Side-chain substitutions in a minibinder against a PRC-barrel domain protein

The target, a PRC-barrel domain protein from Streptomycetaceae, had this sequence: MSEQRHDVDLWTYRDASGHRVGADLVGFHVEAEDGPIGKVDRMAEDFGPQYLVVDTAPWIFHHRVLLPAVTVREVDLERRTVRVDRSKEEIGAAPPLVRAEQHTDLDLRAELALYYGPFYGGRLP

The starting design, a 63-residue minibinder, had this one: SKEEALEMMRRIKRENPEISFEEVLRKFRKEAKGYPFEDRMEAIREFARENSEAFLEALRRAQ

The two are predicted to dock like this:
């Protein structure tokens, strides 16, 4: 149900990404537009909002990041790599996932939607 | 500096009132290549915060 008039559903993988429902991406490398950022630590449950939790390299960030499914440009099964269409600095500026259990926190997901939404069809107020 | 980078994004928005957030960031990436990564990241974070606060304030006033 993505009839909320936000132009883009942030929490659904794009068809062009090549991701298939049920594929296990944990452990895949994650590459931003400007290089690697870490590995997939956790995936969302099979139903509901879709996203990845990424364990980043310490020299990039000091925390995990949550990437809404819409950020995934490509899943490369051969290289075990997820490529996203945001830069490292754009990912680093997002609300952080400070504690592991926060990935189910509705307030954090709302903050992430406010942050990522404009990248995918929003206008500045 | 991060302050200079942030002002660059603010200037882009002022000069293009109907510009999308994505397009501000696209222009910023071209113009801000000389700034350190941390400065660019912190500027994006603060600009995004400003954008979110303005949106929420507009909603409160429209109720």
């Amino acid at each position: 149900m993505s009839e909320q008039r936000h132009d883009v559903d942030l929490w659904t993988y794009r068809d062009a990404s090549g991701h298939r429902v049920g594929a296990d991406l944990v452990g895949f490398h994650v590459e931003a537009e400007d290089g690697p950022i870490g590995k997939v630590d956790r995936m969302a449950e099979d139903f509901g909002p879709q996203y990845l939790v990424v364990d980043t390299a310490p020299w990039i960030f000091h925390h995990r990041v949550l990437l809404p499914a819409v950020t995934v440009r490509e899943v490369d099964l051969e290289r075990r790599t997820v490529r996203v269409d945001r830069s490292k600095e754009e990912i680093g500026a997002a609300p952080p996932l400070v504690r592991a259990e926060q990935h189910t926190d509705l307030d954090l997901r709302a903050e992430l939607a406010l942050y990522y939404g404009p990248f995918y069809g929003g206008r500045l107020p | 500096s991060k302050e200079e980078a942030l002002e660059m994004m603010r200037r882009i928005k002022r000069e293009n009132p109907e510009i999308s957030f994505e397009e501000v960031l696209r222009k910023f990436r071209k113009e801000a290549k000389g700034y350190p990564f941390e400065d660019r990241m912190e500027a994006i974070r603060e600009f995004a915060r400003e954008n979110s606060e303005a949106f929420l304030e507009a909603l409160r006033r429209a109720q």

The site had an acidic part, formed by target Glu33, Glu89 and Glu90, and nonpolar surfaces at target Phe61, Gly92 and Ala93 and from Leu114 to Pro125. The binder met it mainly with its second and third helices. All structures and binding outcomes described here were computed rather than measured. Each round substituted binder residues in the incumbent, the best design up to that point.

The first round tried Met41→Val in the third helix, where methionine touched target Phe61, Glu89, Gly92 and Ala93. Introducing valine left predicted affinity about the same, and the incumbent stayed. Valine kept all these partners but Phe61, and a few contacts elsewhere lapsed, suggesting that methionine's reach was dispensable.

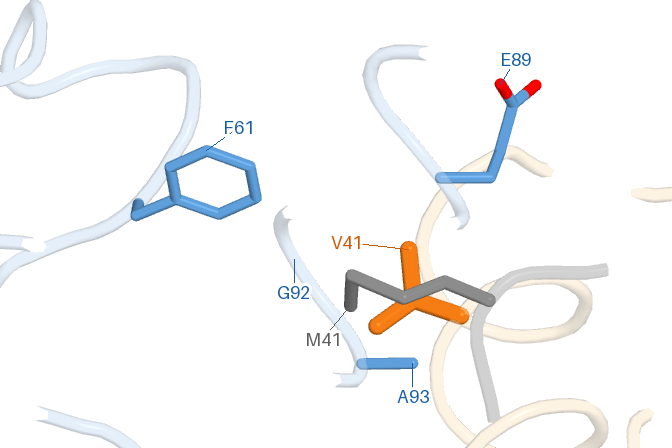
Met41→Val, with the old side chain gray, the new one orange, and target Phe61, Glu89, Gly92 and Ala93 blue. In every panel, a dashed line is a polar contact in that particular model; the text goes by what most predictions agree on, which may be fewer bonds.

Leu25→His changed a second-helix residue lying against target Glu90 and Phe119. Following this substitution, the complex showed improved predicted binding, and the variant became the incumbent. Histidine touched the same pair; its polar ring may better suit a position between a carboxylate and an aromatic group.

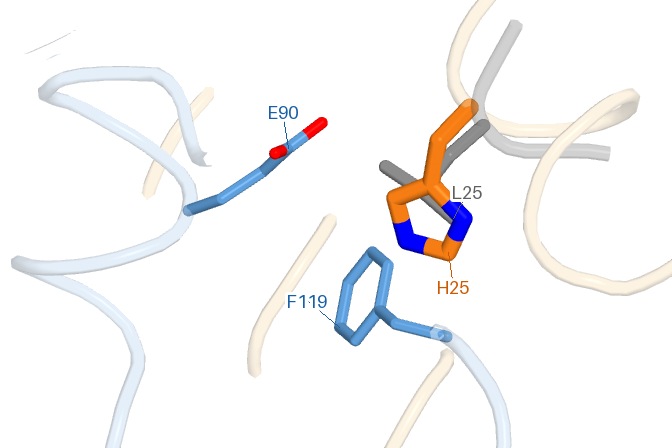
Leu25→His beside target Glu90 and Phe119.

Ala48→Ile enlarged a third-helix residue resting on target Tyr115. The variant was predicted to bind far more weakly and was dropped. It had no reliable placement on the target, perhaps because the branched side chain could not fit where a methyl group had.

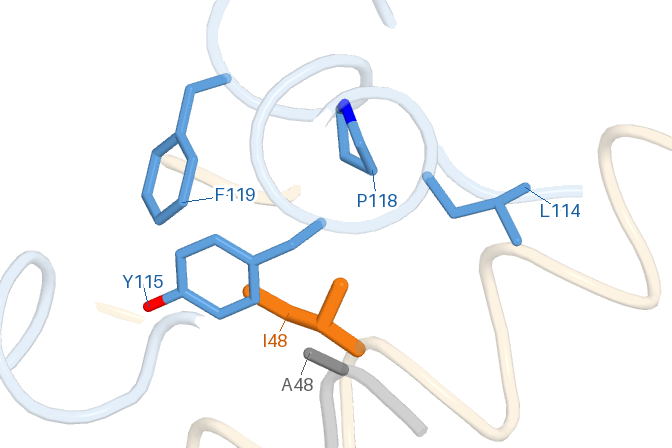
Ala48→Ile with target Leu114, Tyr115, Pro118 and Phe119.

The next round turned to Phe47→Leu, at the adjacent position, where the ring only grazed target Leu124. It hurt predicted binding, so phenylalanine stayed. Leucine made no lasting target contact. So small a loss hardly explained the result, and the ring may instead have supported the binder's own fold.

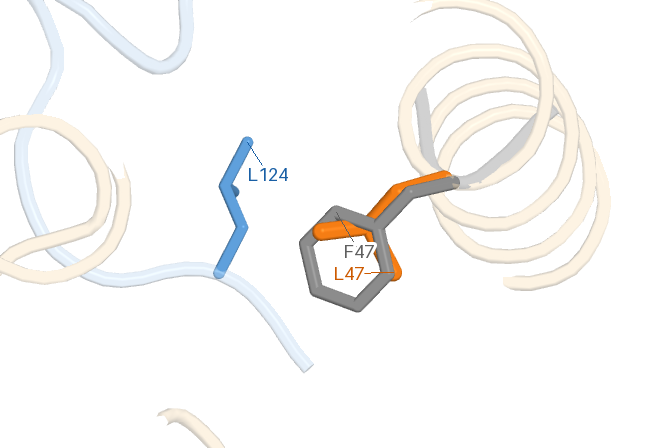
Phe47→Leu with target Leu124.

Arg29→Ile replaced a second-helix residue that formed a salt bridge with target Glu90. Under this substitution, predicted affinity went down, and arginine was retained. Isoleucine lay against Glu90, binder His25 gained a hydrogen bond to the same glutamate, and binder Leu56 reached target Leu114. These contacts apparently did not repay the lost charge pair.

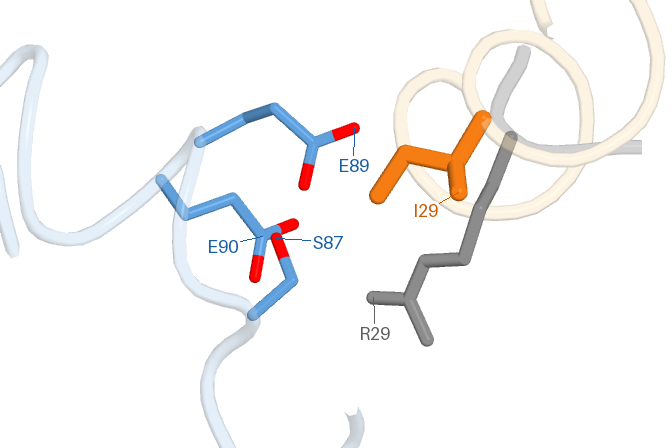
Arg29→Ile with target Ser87, Glu89 and Glu90.

Phe21→Tyr added a hydroxyl to a second-helix ring seated against target Pro118, Phe119 and Leu124. It improved modelled binding and was carried forward. Tyrosine kept the same partners, while binder Arg29 came near the similarly charged target Arg86, so the contacts did not account for the gain.

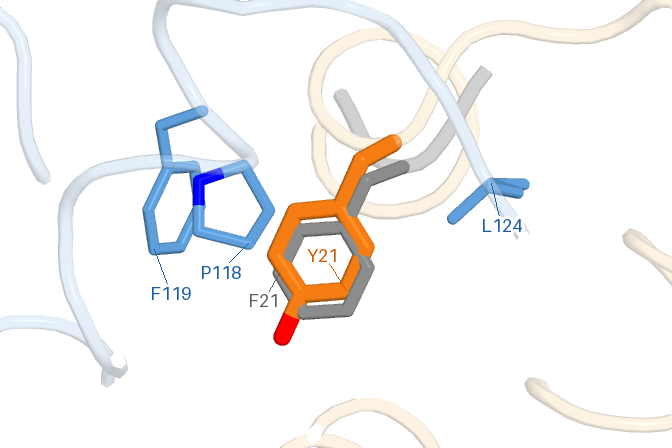
Phe21→Tyr with target Pro118, Phe119 and Leu124.

Ser20→Ala/Tyr21→Phe/Glu22→Leu/Arg40→Tyr came next. Ser20, in a loop, had brushed target Leu124, and Tyr21 had covered target Pro118, Phe119 and Leu124. Glu22 in the second helix and Arg40 in the third had formed salt bridges with target Arg86 and Glu89, respectively. Introducing the set sharply lowered predicted affinity, and it was discarded. No dependable bound arrangement emerged. Removal of the charge pairs was a plausible cause, although the blame could not be apportioned.

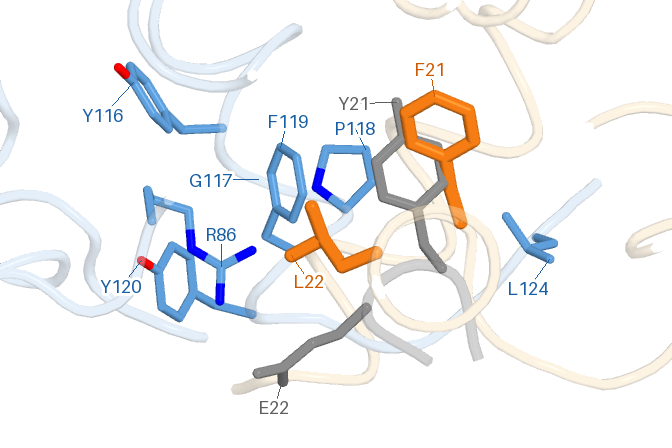
Tyr21→Phe/Glu22→Leu, laid onto the earlier design's pose, with target residues including Arg86, Pro118, Phe119 and Leu124.

Tyr21→Val put a short, branched side chain where the ring met target Pro118, Phe119 and Leu124. Afterward the complex showed impaired predicted binding, and tyrosine stayed. Valine reached the same residues but probably covered them less fully. Binder Glu22 also came close to target Glu33, a possible source of repulsion.

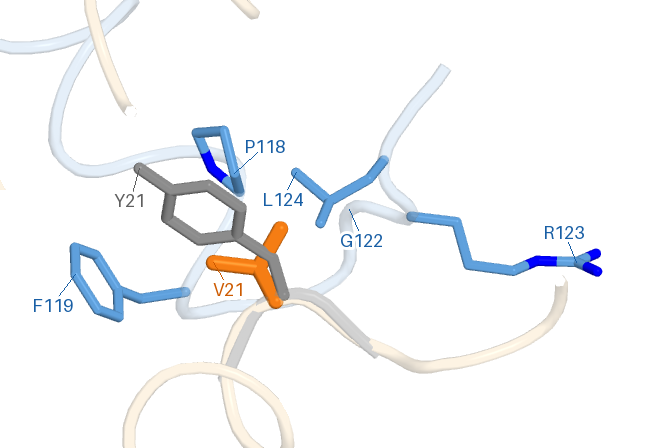
Tyr21→Val with target Pro118, Phe119, Gly122, Arg123 and Leu124.

Phe37→His altered a third-helix ring that leaned on target Phe61, Lys88 and Glu89. All told, the variant was expected to bind more weakly and was set aside. Histidine touched and hydrogen-bonded to Glu89 but lost the other partners, implying that broad nonpolar contact was worth more here than a polar bond.

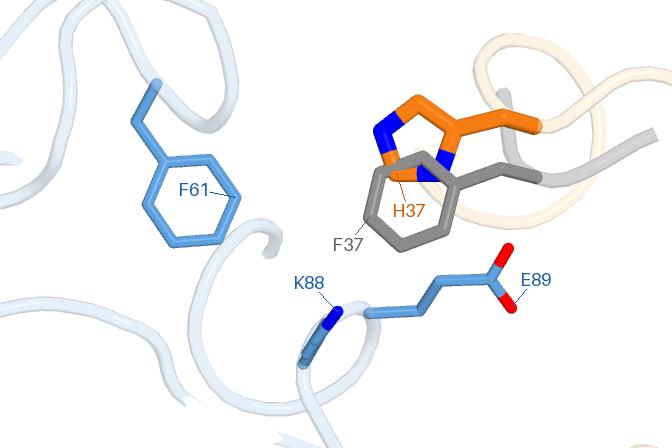
Phe37→His with target Phe61, Lys88 and Glu89.

Another round concerned Tyr21→Ala, again at the ring facing target Pro118, Phe119 and Leu124. It hurt computed binding and was not kept. Alanine no longer reached Phe119, and contacts gained elsewhere with target Leu124 and Pro125 did not compensate. Together with the valine result, this pointed to a preference for a large aromatic surface.

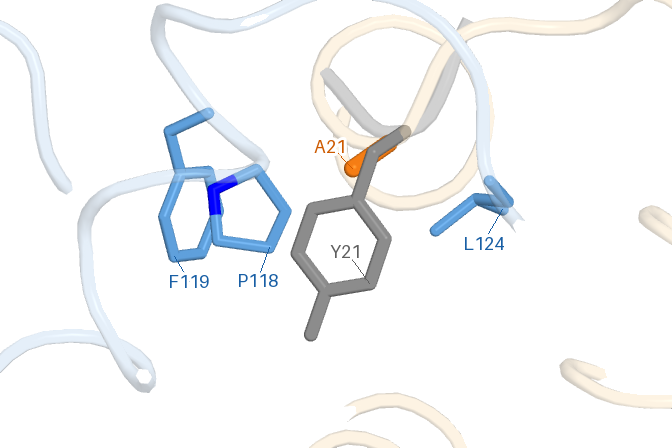
Tyr21→Ala with target Pro118, Phe119 and Leu124.

Met41→Tyr placed a ring where the incumbent's methionine touched target Phe61, Gly92 and Ala93. Under this substitution, predicted affinity fell steeply, and the incumbent stood. Tyrosine kept those partners and added target Glu89, so lost contacts were no explanation. Since valine had been tolerated, the bulky, rigid ring may have fitted poorly.

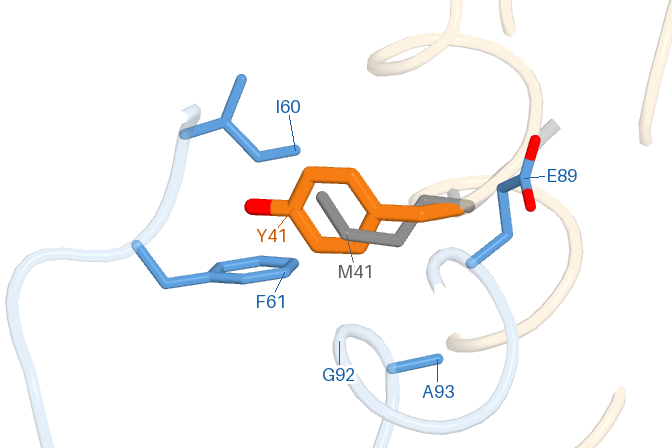
Met41→Tyr with target Ile60, Phe61, Glu89, Gly92 and Ala93.

Met9→Leu/Ile19→Leu/Glu22→Asp/Met41→Val followed. Met9, in the first helix, had no persistent target contact, and Ile19, in a loop, only skimmed target Leu124. Glu22 paired with target Arg86, and Met41 met target Phe61, Gly92 and Ala93. The combination improved predicted binding and became the incumbent. Neither leucine held a target contact. Asp22 kept the salt bridge and also touched target Phe119, while Val41 rested on target Glu89 and Ala93. Binder Arg26 gained a salt bridge with target Glu33 and a hydrogen bond to the backbone of target Asp85. This wider polar network may have helped, but no single substitution could be credited, and Met41→Val alone had earlier made little difference.

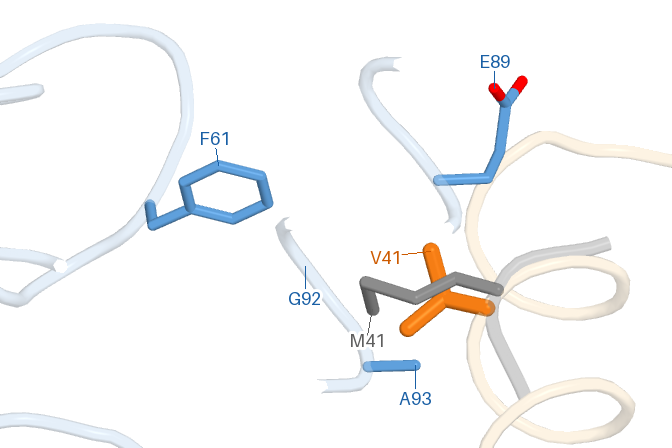
Met41→Val with target Phe61, Glu89, Gly92 and Ala93.

The next set was Ala5→Leu/Tyr21→Phe/Asp22→Leu/Arg29→Lys. Ala5, in the first helix, lay outside the interface; Tyr21 touched target Pro118 and Phe119, and Asp22 engaged target Arg86 and Phe119. Arg29, close to target Arg86, paired with target Glu33 and Glu90, bonded to the target's Asp85 backbone and touched its Ser87. Introducing these substitutions greatly lowered predicted affinity, and none was kept. The binder could not be placed with confidence. Leucine could not preserve a salt bridge, and lysine offers fewer hydrogen bonds than arginine; either may have contributed.

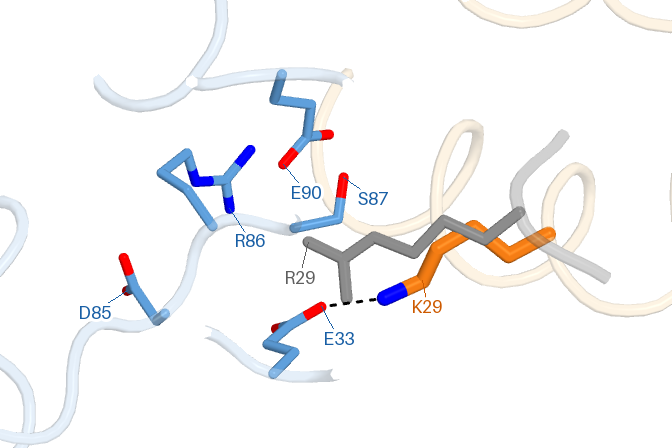
Arg29→Lys with target Glu33, Asp85, Arg86, Ser87 and Glu90.

His25→Phe/Arg29→Lys/Arg40→Tyr/Val41→Tyr spanned the second and third helices. His25 had touched target Glu90 and Phe119, Arg29 had held its network around target Glu33 and Glu90, Arg40 had paired with target Glu89, and Val41 had met target Glu89 and Ala93. Following the changes, predicted binding was severely impaired, and the incumbent remained. No trustworthy model of the complex resulted. Tyrosine at position 41 had already been costly alone, and changing the arginines may have added to the loss.

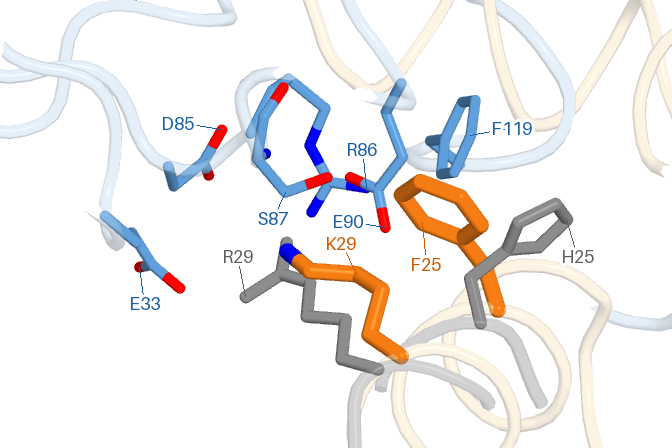
His25→Phe/Arg29→Lys, laid onto the earlier design's pose, with target Glu33, Asp85, Arg86, Ser87, Glu90 and Phe119.

Arg45→Glu reversed the charge of a third-helix residue that hydrogen-bonded to the backbone of target Gly92 and lay against target Ala93. The variant was computed to bind much more weakly and was rejected. Its position on the target was uncertain. Glutamate cannot donate a hydrogen bond to a backbone carbonyl, and the target's acidic residues may also have repelled it.

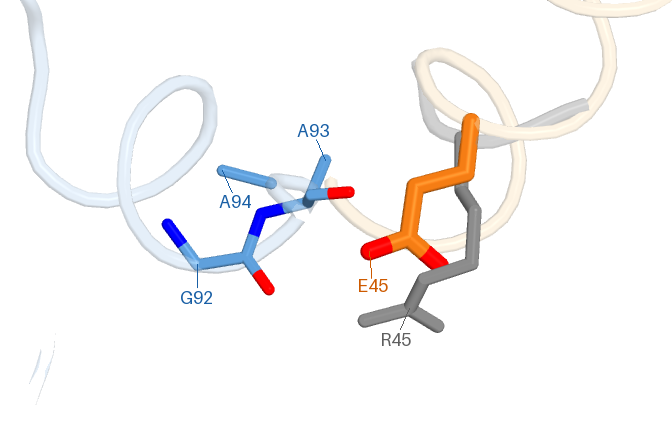
Arg45→Glu, laid onto the earlier design's pose, with target Gly92, Ala93 and Ala94.

Then came Pro17→Trp, at a loop position without sustained target contact. It did not appreciably change predicted binding, and proline stayed. Tryptophan found no steady partner either, presumably because it lay too far from the target.

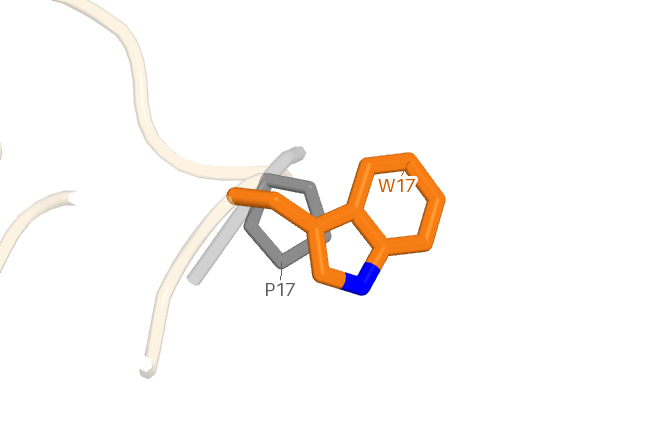
Pro17→Trp, with no target residue near enough to be drawn.

The best design overall carried Met9→Leu/Ile19→Leu/Phe21→Tyr/Glu22→Asp/Leu25→His/Met41→Val. It had a confidently modelled interface and was predicted to bind far better than the start. Its sequence was: SKEEALEMLRRIKRENPELSYDEVHRKFRKEAKGYPFEDRVEAIREFARENSEAFLEALRRAQ

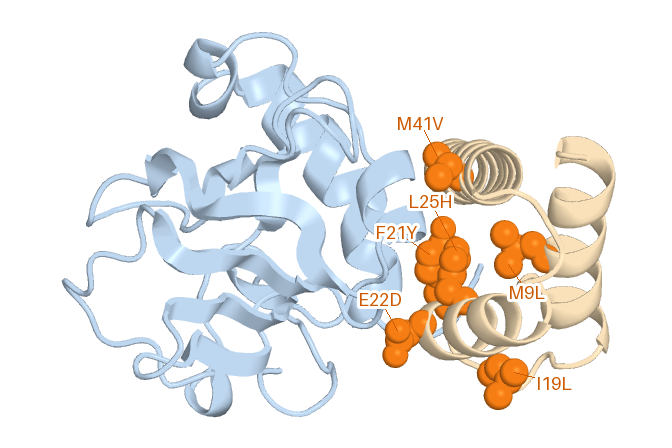
The final complex, with the target pale blue, the binder pale orange and the side chains that differ from the start as orange spheres.

On the binder's second helix, the predictions favored an aromatic ring at position 21, preferably tyrosine, against target Pro118 and Phe119, and histidine over leucine at 25, between target Glu90 and Phe119. They also favored arginine at 29, facing target Glu33 and Glu90. An acid at 22 for target Arg86, and arginines at 26 and 40 for target Glu33 and Glu89, completed the charge pattern, although none of these was tested alone.

On the third helix, the predictions favored phenylalanine at 37 against target Phe61, Lys88 and Glu89, valine or methionine at 41, arginine at 45 for the backbone of target Gly92, phenylalanine at 47, and alanine at 48 against target Tyr115. Binder Ile44 and Phe55 supplied further nonpolar contacts but were never varied. The predictions weighed against added bulk at 41 or 48, small side chains at 21, histidine at 37, an acid at 45, and the exchange of salt-bridging residues for uncharged ones.